Tuning a nanobody against a bacterial activator domain protein

The target is a bacterial transcriptional activator domain-containing protein from Gammaproteobacteria, possibly just one domain of it.

Target sequence: MFAEHLKALDLARDGQWEASHEIVQAHSDSFSSLIHAYLHRVEGDQSNAAYWYRRADEEVCQLSPEAELLSLYERCAQAGI

Starting nanobody, numbered sequentially like the target: QVQLQESGGGLVQAGSSLRLACAATGSDFSKYIFGWYRQAPGKQRGMVAIIISEDFTVYADSVKGRFTISRDNAKNTVYLQMNSLKPEDTATYYCHALDTSLYYRSASEAEYWGQGTQVTVSS

Backbone model:
Amino acid sequence: MFAEHLKALDLARDGQWEASHEIVQAHSDSFSSLIHAYLHRVEGDQSNAAYWYRRADEEVCQLSPEAELLSLYERCAQAGI
Amino acid sequence: QVQLQESGGGLVQAGSSLRLACAATGSDFSKYIFGWYRQAPGKQRGMVAIIISEDFTVYADSVKGRFTISRDNAKNTVYLQMNSLKPEDTATYYCHALDTSLYYRSASEAEYWGQGTQVTVSS
Repeated sequence: MFAEHLKALDLARDGQWEASHEIVQAHSDSFSSLIHAYLHRVEGDQSNAAYWYRRADEEVCQLSPEAELLSLYERCAQAGI
Repeated sequence: QVQLQESGGGLVQAGSSLRLACAATGSDFSKYIFGWYRQAPGKQRGMVAIIISEDFTVYADSVKGRFTISRDNAKNTVYLQMNSLKPEDTATYYCHALDTSLYYRSASEAEYWGQGTQVTVSS
């Protein structure tokens, strides 16, 4: 999953929302769900974002979108996922 | 807790190089992951480069191969080396730090921004 998670984050970084969303939508693991939540938060769909944070077993992120993306990259790198 | 001060911006011609520096004070530099962001007038702020670790850096596609982010832990400083500058690189460049140990806290407790440094690239 590491390569797919990293690709989803790279696409999100570049504003390729639809392509990033397509990757995470195809998977049910918790980190894909966390990236999925991030994508909906960035687009402003707070209720859908909350659903995906819950699916990831995470609280709704309170960081800026920039900081959340950084935290996702850091977690991806640190855990090898 | 960390205070960030950018420097090294200026007016340069296309094709030139410039090196931005972000000096960090007031906290343990090793706790943070850093990034450079930029904002042109009328546009949203965008990621330029982030450094997760010495061996894990991420770049926007528009700057890949031209820009290099690095950190010097002895000087508590993050750098952005910008080569082959283009007029499209004209923006205010901001340093950003995130304390990853505070993942569950509010933005005001976990992330910090500098005031920005202007880079202007003329034809």

Every structure and effect here is computed, not measured, and comes from comparing predicted interfaces.

If you make L98P in this binder, predicted binding to the target goes down. In the starting design, L98 in CDR3 rests against the target's L63, A67, L70 and S71, while the mutant yields no reliable bound model. Proline has less reach than leucine and constrains the backbone, and either could spoil the fit to this mostly nonpolar patch.

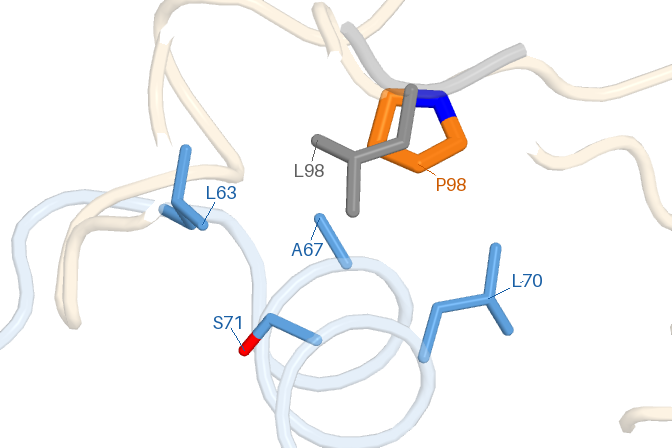
L98P laid onto the earlier design's pose, with the old side chain in gray, the new one in orange and target residues L63, A67, L70 and S71 in blue. Only one of the repeated predictions is pictured each time, with dashes for its possible hydrogen bonds; some don't hold up in repeat predictions, and the text doesn't count them.

F56M is expected to weaken binding. The binder's F56, in CDR2, touches the target's A77, and with methionine there the placement of the nanobody becomes uncertain. Both side chains are hydrophobic, so the flat, rigid ring may offer something that a flexible chain cannot.

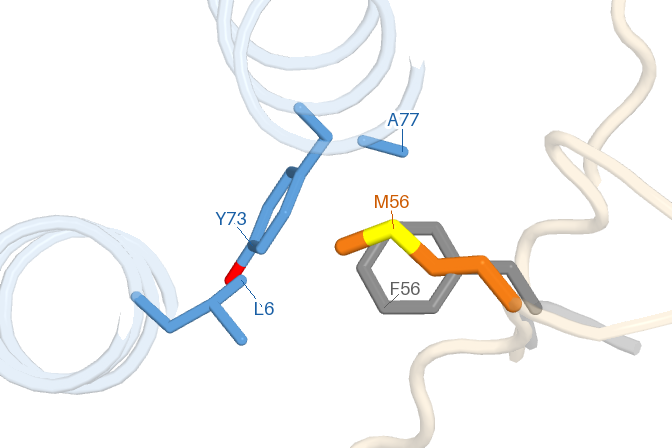
F56M beside target residues L6, Y73 and A77.

Next is V58Y. Predicted verdict: loss. V58, also in CDR2, sits against the target's R13 and Y73. The tyrosine mutant has no dependable pose to inspect, but a broad, stiff ring may be hard to fit where the compact valine was.

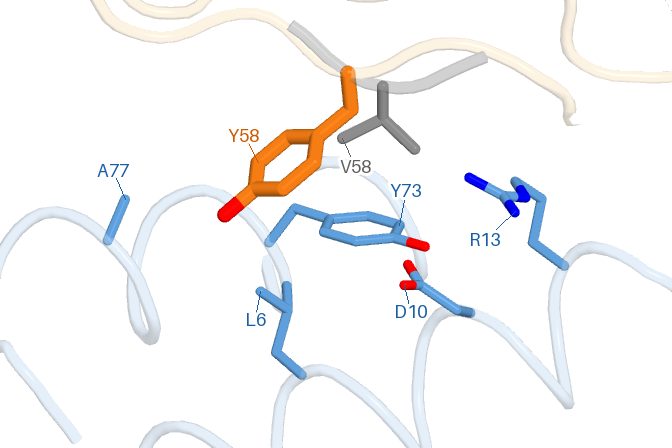
V58Y with target residues L6, D10, R13, Y73 and A77.

L98I likely disfavors complex formation. Isoleucine matches leucine in size and greasiness, yet the snug contact with the target's L63, A67, L70 and S71 gives way to an uncertain complex. Isoleucine branches closer to the backbone, which suggests that this patch is sensitive to shape.

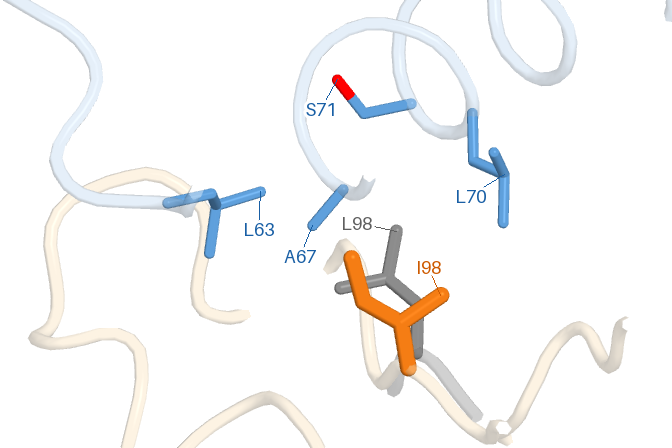
L98I among target residues L63, A67, L70 and S71.

The short version for I52S: likely worse binding. I52 in CDR2 leans on the target's Y73 and E74, and the serine mutant cannot be placed with confidence. A small polar side chain probably leaves bare the surface that isoleucine covered.

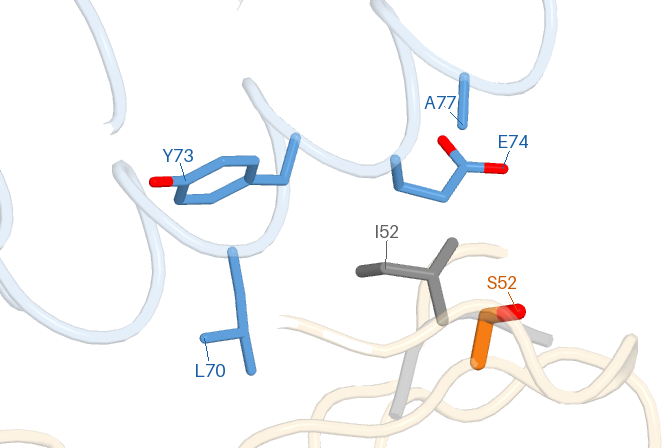
I52S overlaid on the earlier design's pose, near target residues L70, Y73, E74 and A77.

What I33V does to predicted binding, relative to the running best, is improve it. I33 in CDR1 touches the target's L70 and E74, whereas valine, one carbon smaller, keeps only L70. Trimming a greasy group beside a charged residue might ease the fit, but the contacts alone do not explain the gain. I33V is carried forward as the running best.

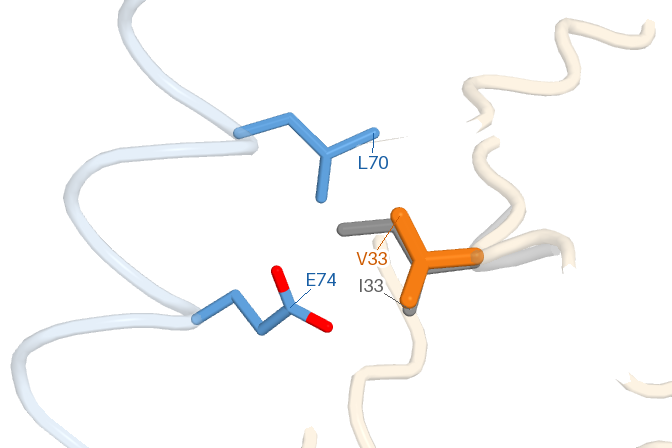
I33V next to target residues L70 and E74.

Make Y59F, and predicted binding stays about where it was. This CDR2 residue hydrogen bonds to the target's R13 through its backbone, and phenylalanine does the same. The tyrosine hydroxyl seems to add little, and the running best keeps Y59.

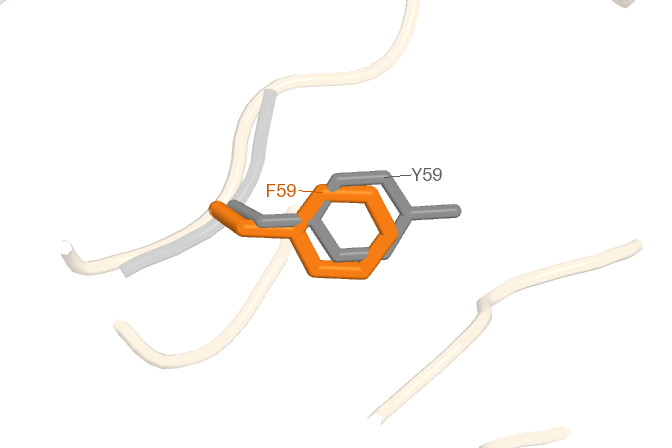
Y59F, with no target residue near enough to be drawn.

V58M is expected to weaken binding. Valine contacts the target's R13 and Y73, but methionine holds on to Y73 alone. The binder's Y103 picks up a contact with the target's E68, while other links disappear: binder R45's salt bridge to target E66, binder I50's contact with target Y73, and binder Y59's backbone hydrogen bond to target R13. A longer, uncharged side chain here appears to shift the wider interface without offering enough in return.

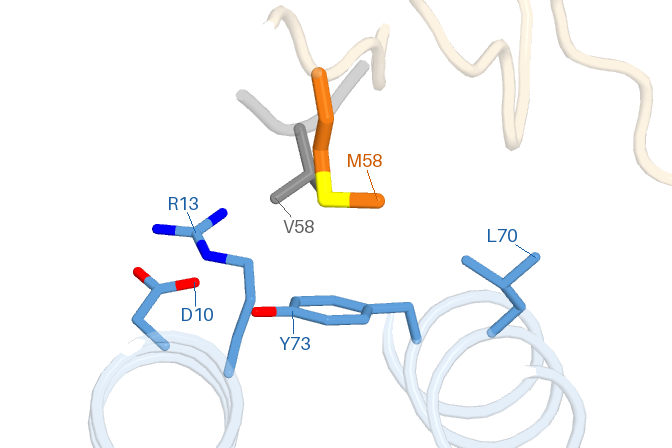
V58M with target residues D10, R13, L70 and Y73.

On to L102V. Computed verdict: neutral. Neither leucine nor valine at this CDR3 position makes lasting contact with the target, which is probably why the swap hardly registers. L102 stays.

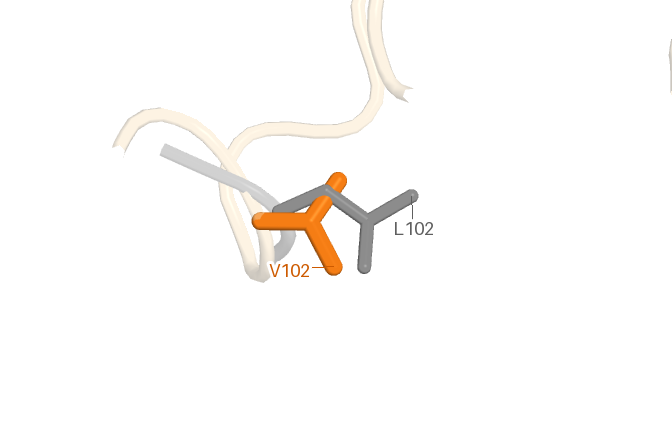
L102V, with no target residue within drawing range.

I52Y likely disfavors complex formation, and strongly. Isoleucine's packing against the target's Y73 and E74 is replaced by a complex too uncertain to read. With serine also scoring worse, the position seems to suit a medium-sized aliphatic group, and a tyrosine ring may crowd the target helix.

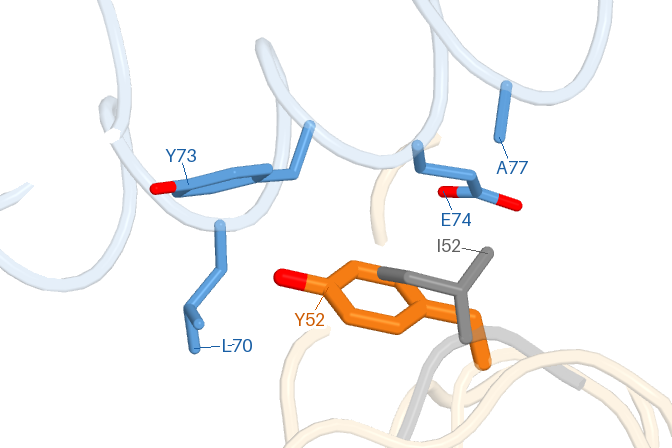
I52Y against target residues L70, Y73, E74 and A77.

The short version for L98R: likely much worse binding. A long, charged side chain replaces the leucine that covers the target's L63, A67, L70 and S71, and no convincing complex emerges. Burying a charge on that patch would be costly, which may be why arginine fares even worse than proline or isoleucine.

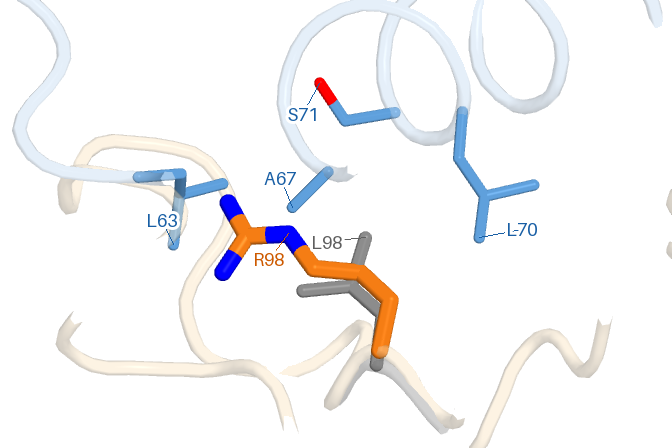
L98R superimposed on the earlier design's pose, with target residues L63, A67, L70 and S71.

What F56E does to predicted binding is reduce it sharply. Phenylalanine gives the target's A77 a nonpolar partner, and the glutamate mutant has no trustworthy pose. Methionine at least kept the greasy character, whereas glutamate drops the ring and adds a charge that an alanine side chain cannot pair with, a plausible reason for the steeper fall.

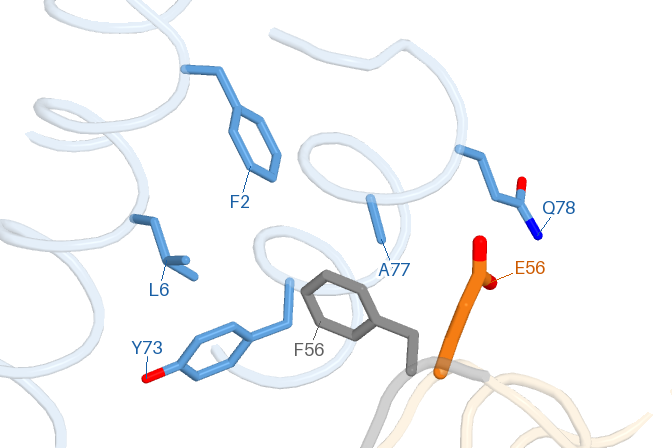
F56E near target residues F2, L6, Y73, A77 and Q78.

If you make H96L, predicted binding goes up by a wide margin. Histidine at this CDR3 position touches only the target's A67, while leucine reaches both A67 and L70. The binder's framework settles in too: Y37 gains a hydrogen bond to the backbone of the target's E66, and M47 now meets the target's L69 and Y73. Replacing a polar ring with an aliphatic group probably lets this hydrophobic stretch of helix sit more closely against the nanobody. The running best is now I33V + H96L.

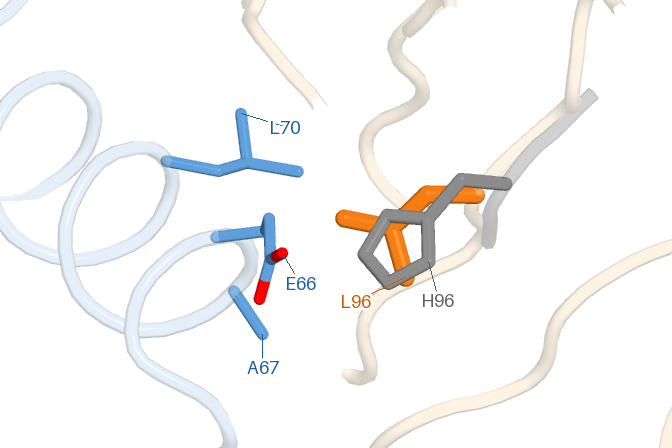
H96L facing target residues E66, A67 and L70.

A107S is expected to leave binding about as is. A107 in CDR3 rests on the target's L63, which serine only grazes, while the binder's V33 gains a contact with the target's E74. These small shifts seem to matter little, and the substitution is not kept.

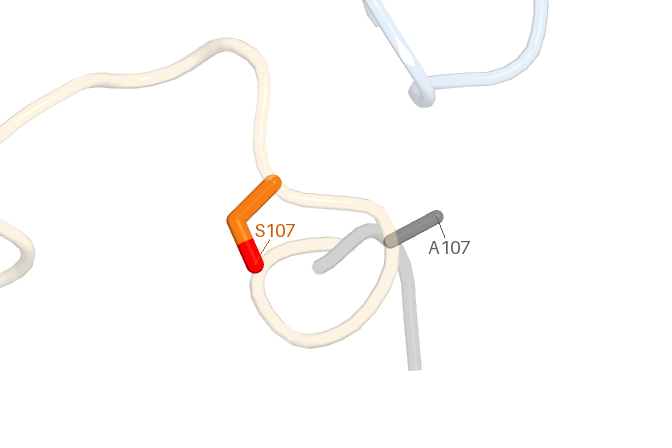
A107S with the old binder laid onto the new pose and no target residue close enough to draw.

Then E111Q. Predicted verdict: loss. E111 in CDR3 hydrogen bonds to both the side chain and the backbone of the target's S64, and packs against S64 and A67. Glutamine keeps the hydrogen bonds and the A67 contact, with its other packing moving from S64 to L63. Such similar contacts do not account for the drop, though a charged carboxylate may accept those bonds more strongly than a neutral amide.

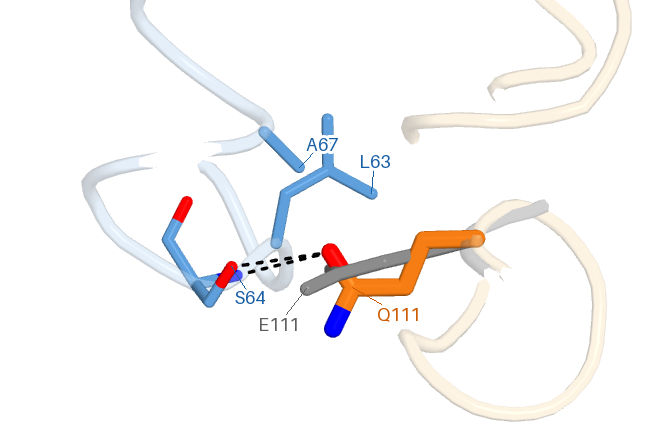
E111Q with target residues L63, S64 and A67.

F56Y likely leaves complex formation about unchanged. Tyrosine sits on the target's A77 just as phenylalanine does, and the binder's L98 regains a contact with the target's A67. Set beside the methionine and glutamate mutants, this suggests that the aromatic ring is what counts. The running best retains F56.

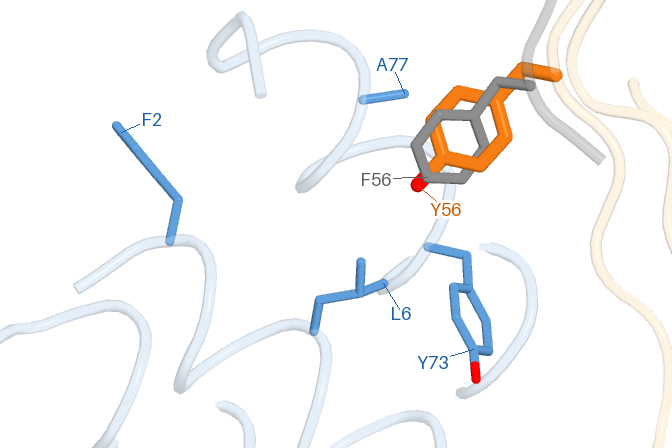
F56Y beside target residues F2, L6, Y73 and A77.

The short version for V58R: likely better binding. Valine touches the target's R13 and Y73. Arginine keeps Y73, extends to L6 and forms a salt bridge with D10, although it also brings its positive charge near R13. Elsewhere, binder M47 adds a contact with target L70, and binder F56 with target Y73. Tyrosine and methionine both lost ground here, so the advantage probably comes from pairing with D10 rather than from size alone. V58R joins the running best.

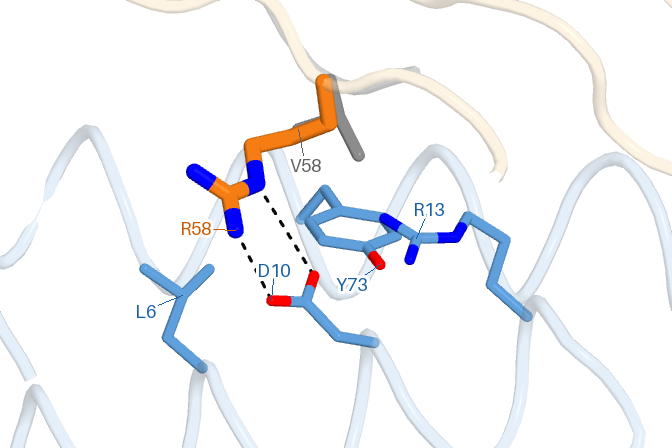
V58R among target residues L6, D10, R13 and Y73.

What L96G does to predicted binding, relative to the running best, is reduce it greatly. Glycine removes the side chain that covers the target's A67 and L70, and the model no longer settles on a clear complex. A gap in the interface and a looser backbone could both contribute. Together with the histidine comparison, this points to a need for nonpolar bulk here.

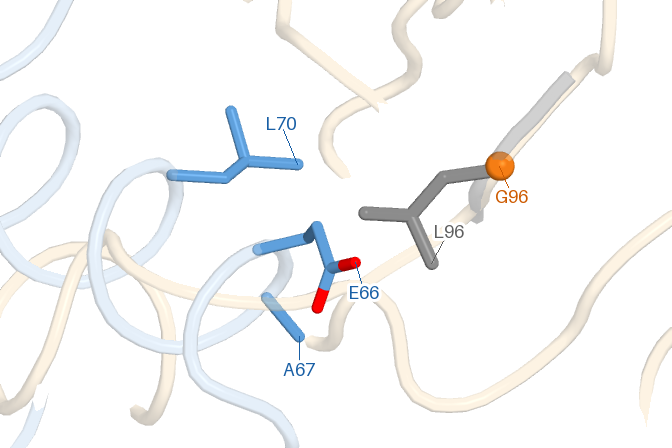
L96G placed onto the earlier design's pose, with target residues E66, A67 and L70.

The best design overall is I33V + V58R + H96L. It has a confidently modelled interface and is predicted to bind far better than the starting nanobody.

Final sequence: QVQLQESGGGLVQAGSSLRLACAATGSDFSKYVFGWYRQAPGKQRGMVAIIISEDFTRYADSVKGRFTISRDNAKNTVYLQMNSLKPEDTATYYCLALDTSLYYRSASEAEYWGQGTQVTVSS

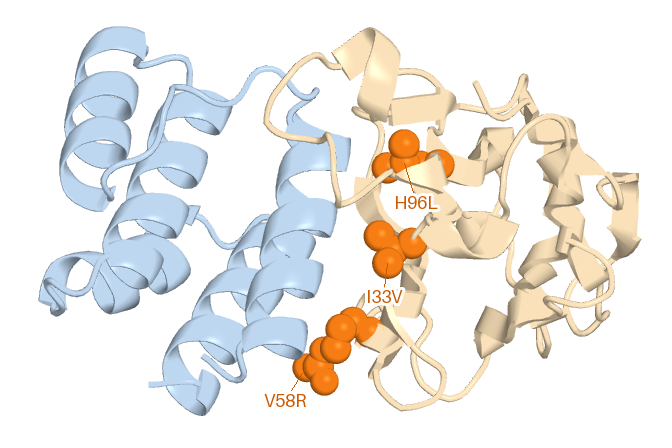
The whole final complex, with the target in pale blue, the binder in pale orange and the side chains that differ from the start as orange spheres.

Above all, the predictions favor well-fitted hydrophobic cover for the target's L63 and the helix face carrying A67, L70, Y73 and A77. On the binder, that means leucine at 96 and 98, isoleucine at 52, an aromatic ring at 56, and valine rather than isoleucine at 33. The binder's M47 and I50 also cover this face, though neither was varied.

Around that core, the predictions favor matched polar partners: arginine at binder position 58 for the target's D10, and glutamate at 111 for the target's S64. The final model also has untested salt bridges from binder R45 to target E66 and from binder D61 to target R13. Binder positions 59, 102 and 107 tolerate the conservative swaps tried, with no predicted gain.

The changes to avoid, by these predictions, are a charge on the nonpolar contacts (arginine at binder position 98, glutamate at 56), lost packing (glycine at 96, serine at 52), proline at 98 and tyrosine at 52 or 58. Being hydrophobic is not enough either: isoleucine at 98 and methionine at 56 or 58 are all predicted to weaken binding, so the side chain's shape has to suit its spot on the target.